# Nanobody substitutions against a TfoX N-terminal domain-containing protein

The target, a TfoX N-terminal domain-containing protein: MPAPLPDYVTHSVELLSPLGAVRILRMFGGFGLYVDDVFMALVANEQLYLKADDTTRGRFEAAGCRPFVYEGGSKTVTMSYWTAPDDALESPALMLPWARLAFEAGLRARAAKTRTKRPPTRGKSSS

The starting nanobody, numbered sequentially along its chain: QVQLVESGGGLVQPGRSLRLSCAASGYEIDAFSTAWYRQAPGKQRELVASITDGGSTNYADSVKGRFTISRDNGKNTVYLQMNSLKPEDTAVYYCNVRLVNYWGQGTQVTVSS

Here is the predicted structure of the unmutated complex.
Amino acid sequence: MPAPLPDYVTHSVELLSPLGAVRILRMFGGFGLYVDDVFMALVANEQLYLKADDTTRGRFEAAGCRPFVYEGGSKTVTMSYWTAPDDALESPALMLPWARLAFEAGLRARAAKTRTKRPPTRGKSSS
Amino acid sequence: QVQLVESGGGLVQPGRSLRLSCAASGYEIDAFSTAWYRQAPGKQRELVASITDGGSTNYADSVKGRFTISRDNGKNTVYLQMNSLKPEDTAVYYCNVRLVNYWGQGTQVTVSS
């Protein structure tokens, strides 16, 4: 039988559950989290990280959240995933505004992929 | 289930090129940051190049200007184009999904006369 999920993963799922159906992707060393099939969060090193992008990054920064960083050659490289504020970890209601930002970032990323696979015909151009 | 399969390694002469592929299944390749690592005999595994979920790239100093990481979301694959290969590039090359630390099985690259 597969190992039970750690408490910090089940807690993360509970925090995101008001957004929709949470699906867990088990990874070696961590977990990916989809809400309504939108990839928008992950758990690594017992820490929940939420997807962000250029539109939302400033909100995470202003709240004192930290991005996941790793060493990449001569400099650190920042992923598009950020911790939630500590108070948001206390309940789904406090998490919800942050989870929505992550979900919206996931939707924008999916929309960008759909455009590159299936380029839309645009009705106007700016020039 | 989640799998990463590296391919494209081989034996090549110095100065030549190879293109490595890291094909993912079970998830979308751009959901995570993907990196190429390498491990030469008797050495520690080292980061070579990475591409973030958003498409930003980074390179180890030893390969800057020679190697290019890229991603094709339609093929669910990350590539490493390795130009101007040197004997010191000889290693097993692994792709890795960064934050969750998931690894492929590796592909051997040997650069020798």
């Amino acid at each position: 039988m597969p190992a039970p999920l750690p408490d910090y993963v089940t807690h993360s799922v509970e925090l995101l559950s008001p957004l929709g159906a949470v699906r867990i992707l088990r990874m070696f060393g961590g977990f990916g989290l989809y809400v309504d099939d939108v990839f928008m969060a992950l758990v690594a090193n017992e820490q929940l990280y939420l997807k962000a992008d250029d539109t939302t990054r400033g909100r995470f920064e202003a709240a004192g959240c930290r991005p996941f960083v790793y060493e990449g050659g001569s400099k650190t490289v920042t992923m598009s995933y950020w911790t939630a504020p500590d108070d948001a970890l206390e309940s789904p209601a406090l998490m919800l505004p942050w989870a929505r930002l992550a979900f919206e970032a996931g939707l924008r990323a999916r929309a960008a992929k759909t455009r590159t696979k299936r380029p839309p015909t645009r009705g106007k151009s700016s020039s | 289930q989640v799998q990463l399969v590296e391919s494209g390694g081989g034996l090549v002469q110095p100065g030549r090129s190879l293109r490595l592929s890291c094909a993912a299944s079970g998830y979308e390749i751009d959901a995570f940051s993907t990196a190429w690592y390498r491990q030469a005999p008797g050495k520690q595994r080292e980061l070579v190049a990475s591409i973030t979920d958003g498409g930003s790239t980074n390179y180890a100093d030893s390969v800057k200007g020679r190697f290019t990481i890229s991603r094709d979301n339609g093929k669910n694959t990350v590539y490493l184009q390795m130009n101007s290969l040197k004997p010191e590039d000889t290693a097993v090359y692994y792709c890795n999904v960064r934050l969750v630390n998931y690894w492929g099985q590796g592909t051997q690259v040997t650069v020798s006369s």

Every structure and outcome here is a model's prediction, untested by experiment.

## The binding loops

Let's begin with A to M at position 31 and N to L at position 101 of the binder. Predicted binding was essentially unchanged, so the starting design remained our template. M31, in CDR1, reached target Y34 while keeping alanine's contacts with target F39 and Y81. Position 101, in CDR3, hardly engaged the target either way.

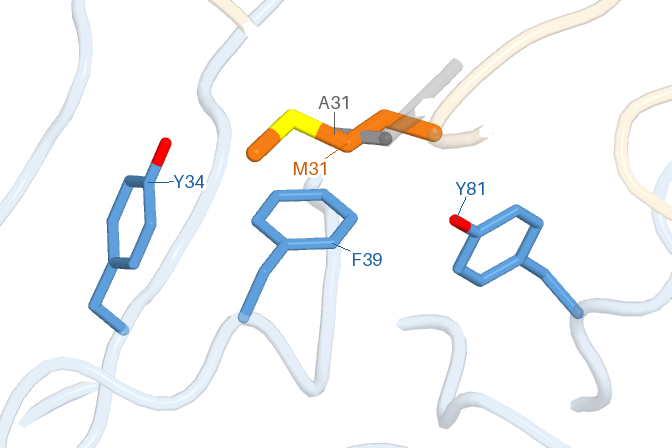
A to M at position 31 near target Y34, F39 and Y81, with the old side chain gray, the new one orange and target residues blue. The close-ups each come from a single predicted structure, whose polar contacts are dashed; the text follows the consensus of the predictions, so the two can differ.

Next came D to Q at position 53 and G to T at position 54, in CDR2, which ranked far lower. Binder D53 had formed a salt bridge with target K51 and a hydrogen bond to the target's S80 backbone. The variant could not be placed reliably, so blaming the lost charge is only an inference.

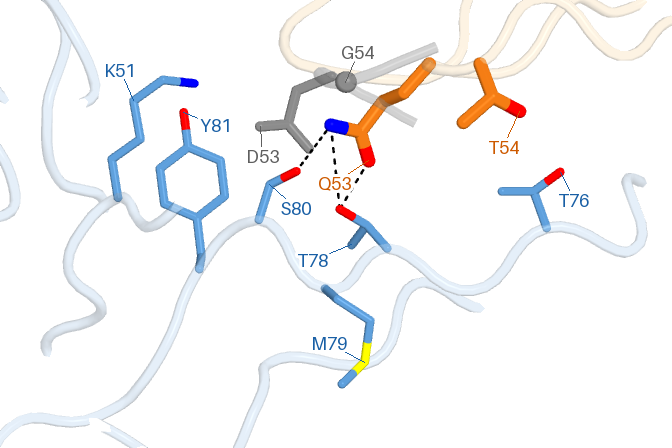
D to Q at position 53 and G to T at position 54, near target K51 and S80.

With F to W at position 32 and D to L at position 53, predicted affinity was much lower, and the binding mode was uncertain. Binder F32 had nestled against target M27, F39 and L42. Tryptophan may have crowded them, while leucine could not supply aspartate's polar bonds.

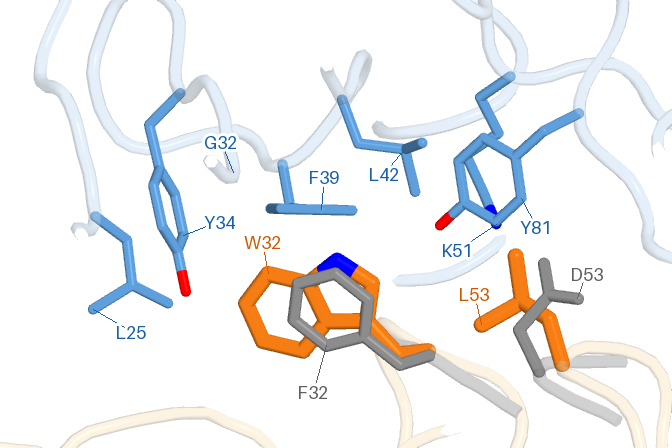
F to W at position 32 and D to L at position 53, overlaid on the template's pose near target F39 and K51.

In CDR3, L to Y at position 99 and Y to W at position 102 left predicted binding about the same. In a shifted pose, Y99 kept target A44 and F68 and gained G29 and Y70, but gave up L42, Y49 and M79. W102 exchanged target F28 for M27. The trades seemingly balanced.

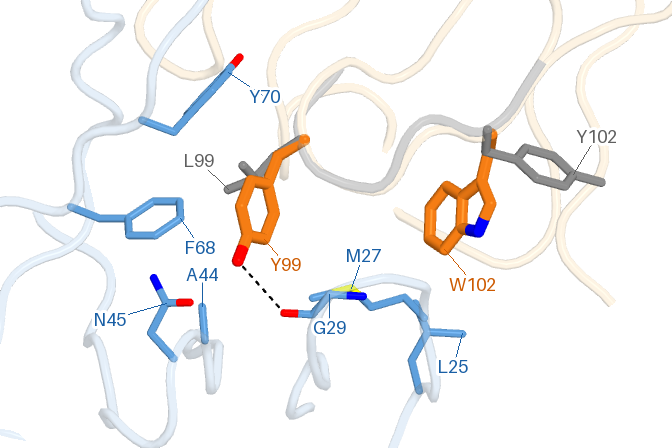
L to Y at position 99 and Y to W at position 102, with the template overlaid on the new pose near target M27 and F68.

D to R at position 53 and G to L at position 54 had a strongly negative predicted effect. No dependable complex emerged, but arginine would plausibly repel target K51, aspartate's former partner.

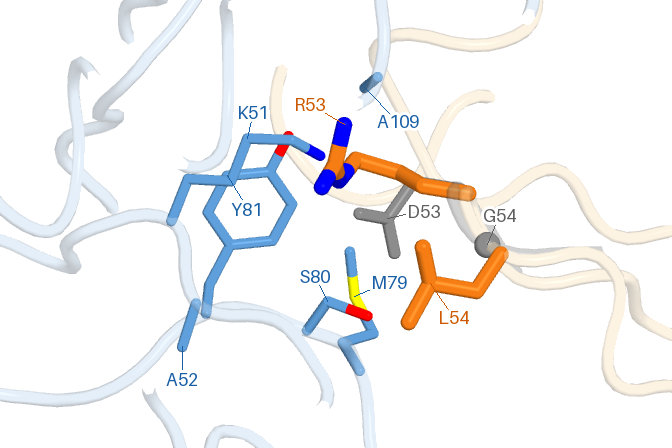
D to R at position 53 and G to L at position 54, overlaid on the template's pose near target K51.

D to S at position 30 with S to T at position 33 reduced predicted binding. D30 had paired with target K113, and S33 had hydrogen-bonded to target Y70. Losing the salt bridge may have mattered, though the new pose was too uncertain to tell.

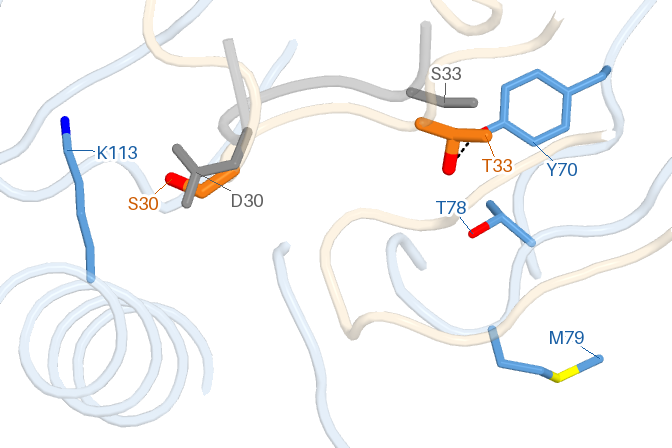
D to S at position 30 and S to T at position 33, near target K113 and Y70.

A to S at position 31 and Y to F at position 59 ranked roughly level with the template. Serine preserved alanine's contacts with target F39 and Y81, and position 59 stayed off the interface.

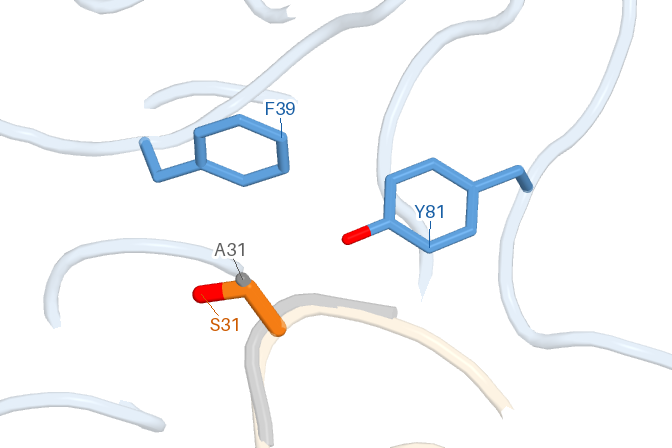
A to S at position 31, near target F39 and Y81.

Now take F to T at position 32, L to R at position 99 and V to I at position 100. Predicted affinity was far lower, with no trustworthy pose. F32 and L99 had both covered a greasy surface around target L42, which probably suited neither a small polar side chain nor a charge.

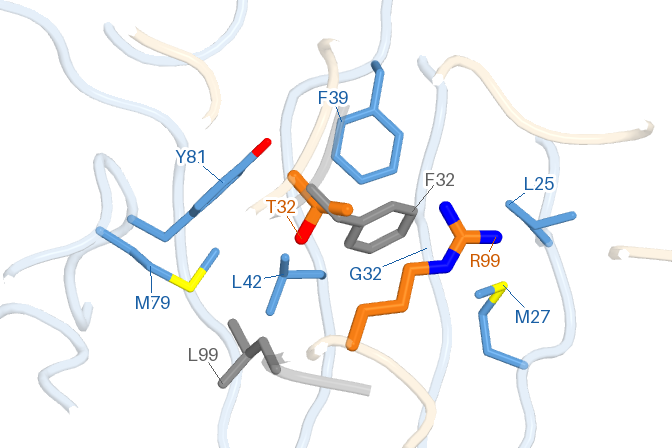
F to T at position 32 and L to R at position 99, overlaid on the template's pose near target F39 and L42.

## The target strands around Y70 and V77

S to V at position 33 and Y to H at position 102 improved predicted binding, and this variant became the template. The pose shifted, and valine replaced serine's hydrogen bond to target Y70 with nonpolar packing, still touching target M79. H102 only grazed target F28, where tyrosine had rested. Valine seems suited to those hydrophobic neighbours, but neither substitution was tried alone.

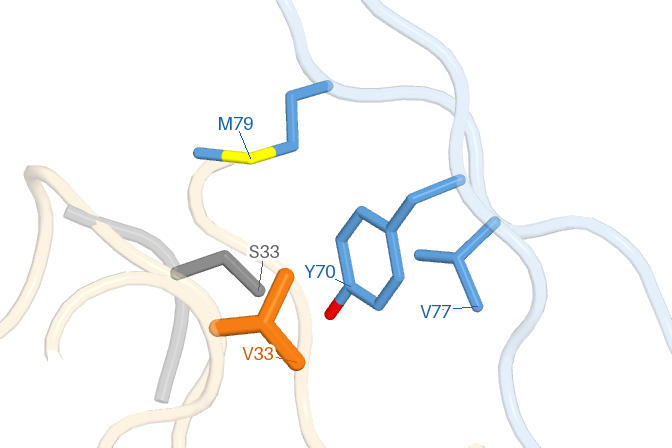
S to V at position 33, near target Y70, V77 and M79.

A to Y at position 31, R to Y at position 98 and N to Q at position 101 ranked higher, and all were carried forward. As the pose moved, Y31 added packing and a hydrogen bond with target Y34. Y98 reached target V77 and M79 as well as arginine's partner Y70, and Q101 hydrogen-bonded to that same tyrosine. Any of these gains could have contributed.

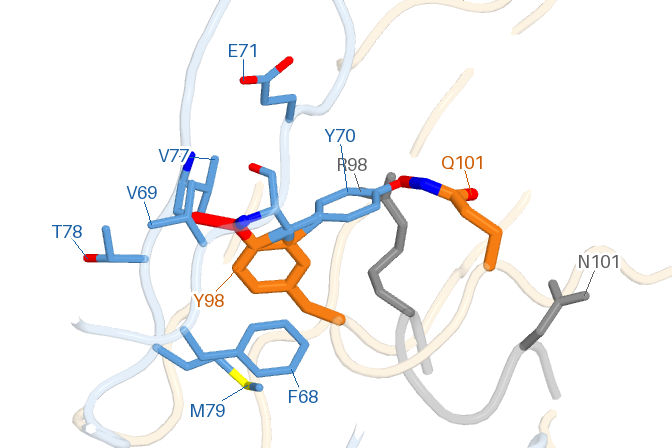
R to Y at position 98 and N to Q at position 101, near target Y70, V77 and M79.

For N to R at position 58 and V to T at position 97, the predicted effect was positive, and both joined the template. Position 58 switched its hydrogen bond from target K75 to the T76 backbone. Position 97 let go of target F28, while binder L99 gained a backbone hydrogen bond to it. The benefit may have come from either loop.

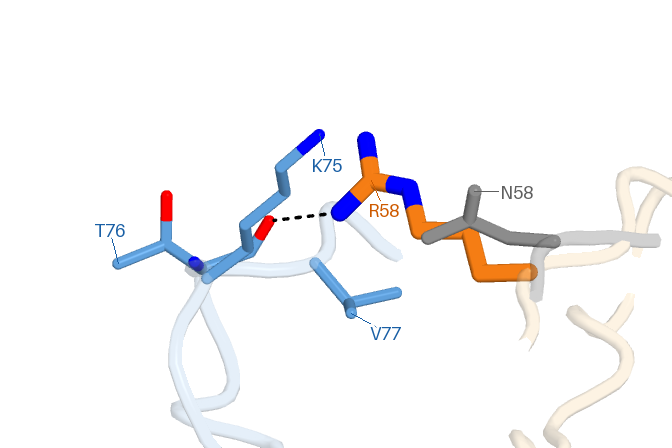
N to R at position 58, near target K75, T76 and V77.

## CDR3 and the target loop around F28

S to T at position 56, Y to R at position 98 and V to W at position 100 lowered predicted affinity. Position 56 remained out of contact. R98 lost tyrosine's packing with target F68, though it bonded to the E71 backbone. W100 spread across target M27 to G30, but binder L99 lost its backbone bonds to target F28 and G29, suggesting that bulk disturbed the pairing.

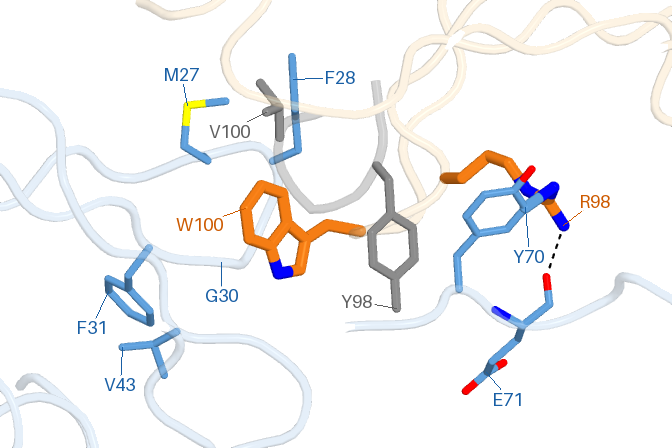
V to W at position 100 and Y to R at position 98, with the template overlaid on the new pose near target F28 and Y70.

What about R to N at position 58, Y to R at position 98 and H to Y at position 102? Restoring these starting residues reduced predicted binding. N58 gave up the bond to target T76, R98 again lost target F68, and Y102 lay against target F28 as histidine had. Binder L99's backbone bonds vanished here too, so their loss did not require tryptophan at 100.

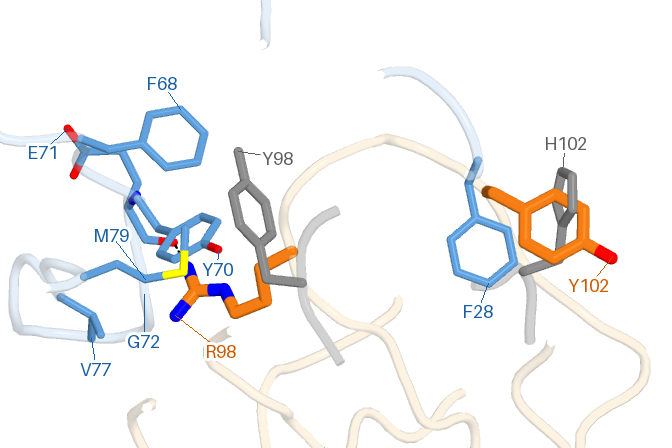
Y to R at position 98 and H to Y at position 102, near target F28, F68 and Y70.

Y to R at position 98 and V to W at position 100, with position 56 untouched, also ranked lower. Both side chains repeated their earlier contacts, and the bonds from binder L99 to target F28 and binder R58 to target T76 disappeared. This pair was therefore enough for a predicted loss, though its members' effects could not be separated.

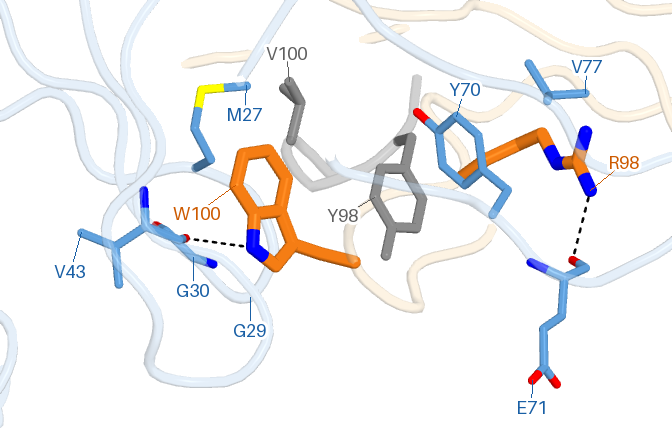
V to W at position 100 and Y to R at position 98, with the template overlaid on the new pose near target M27 and E71.

## CDR1 and the surface around target Y34

G to E at position 26 and Y to G at position 27 sharply reduced predicted binding. Both original residues had merely brushed target L25, and E26 now leaned on it, so local contacts explain little. The pose shifted and binder Y31 lost its hydrogen bond to target Y34, perhaps because moving the glycine reshaped the loop.

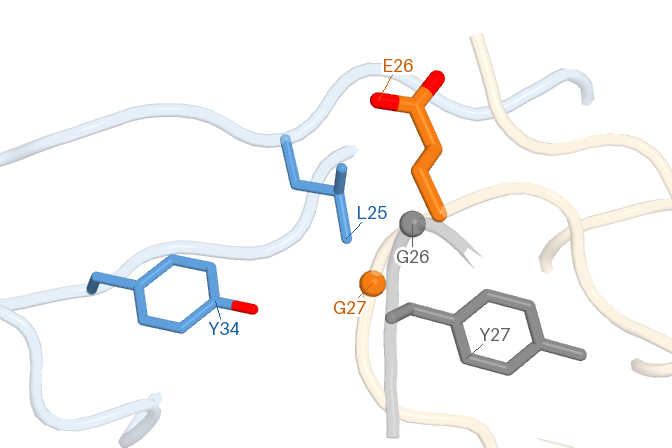
G to E at position 26 and Y to G at position 27, near target L25 and Y34.

With Y to W at position 31, F to M at position 32 and H to W at position 102, the variant ranked far lower. W31 reached target L25 but lacked the hydrogen bond to Y34. M32 kept target M27 and M79 while losing F39, L42 and Y81. W102 still met target F28, making the CDR1 changes the likelier cause.

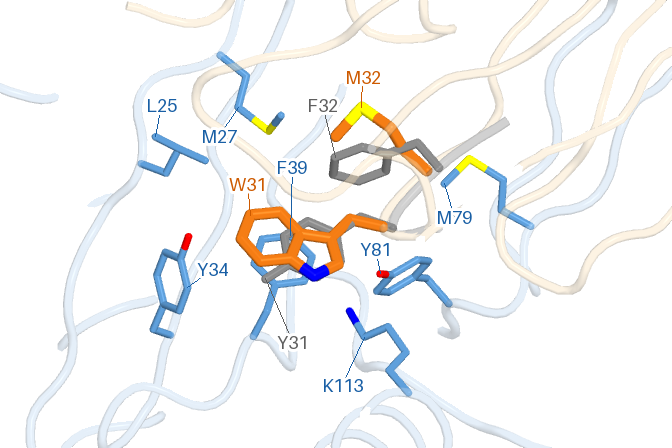
Y to W at position 31 and F to M at position 32, near target M27, Y34 and F39.

Y to S at position 31 and R to E at position 58 gave much lower predicted affinity. Serine lost target Y34, and glutamate lost the bond to target T76. Serine had been tolerated in place of alanine, but here it removed contacts that tyrosine had added. Either loss could have mattered.

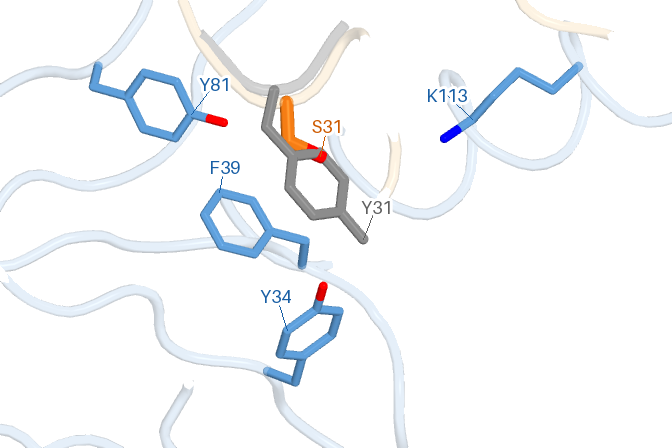
Y to S at position 31, near target Y34, F39 and Y81.

## The whole interface

The best design was the template that arose from N to R at position 58 and V to T at position 97. It also carried Y31, V33, Y98, Q101 and H102, and ranked far higher than the start.

Its sequence: QVQLVESGGGLVQPGRSLRLSCAASGYEIDYFVTAWYRQAPGKQRELVASITDGGSTRYADSVKGRFTISRDNGKNTVYLQMNSLKPEDTAVYYCNTYLVQHWGQGTQVTVSS

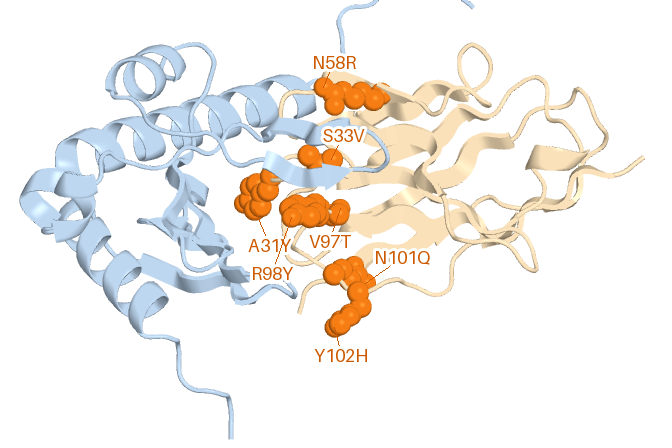
The final complex, with the target pale blue, the binder pale orange and side chains that differ from the start as orange spheres.

So what does this target want? Because substitutions came in groups, each preference is an inference. In CDR1, the predictions favored tyrosine at 31 to bond with target Y34, phenylalanine at 32 against target M27, F39 and L42, and a small hydrophobic valine at 33 beside target Y70 and M79. In CDR3, they favored an aromatic Y98 against target F68 and Y70, with aliphatic L99 and V100 pairing their backbones with the target's F28 loop.

Around that core, they favored acidic E28 and D30 facing target K113, and D53 and R58 bonding to the target backbone at S80 and T76. They argued against disturbing binder D53, G54, G26 and Y27, resizing F32, placing arginine at 98 or 99, and adding tryptophan's bulk at 100.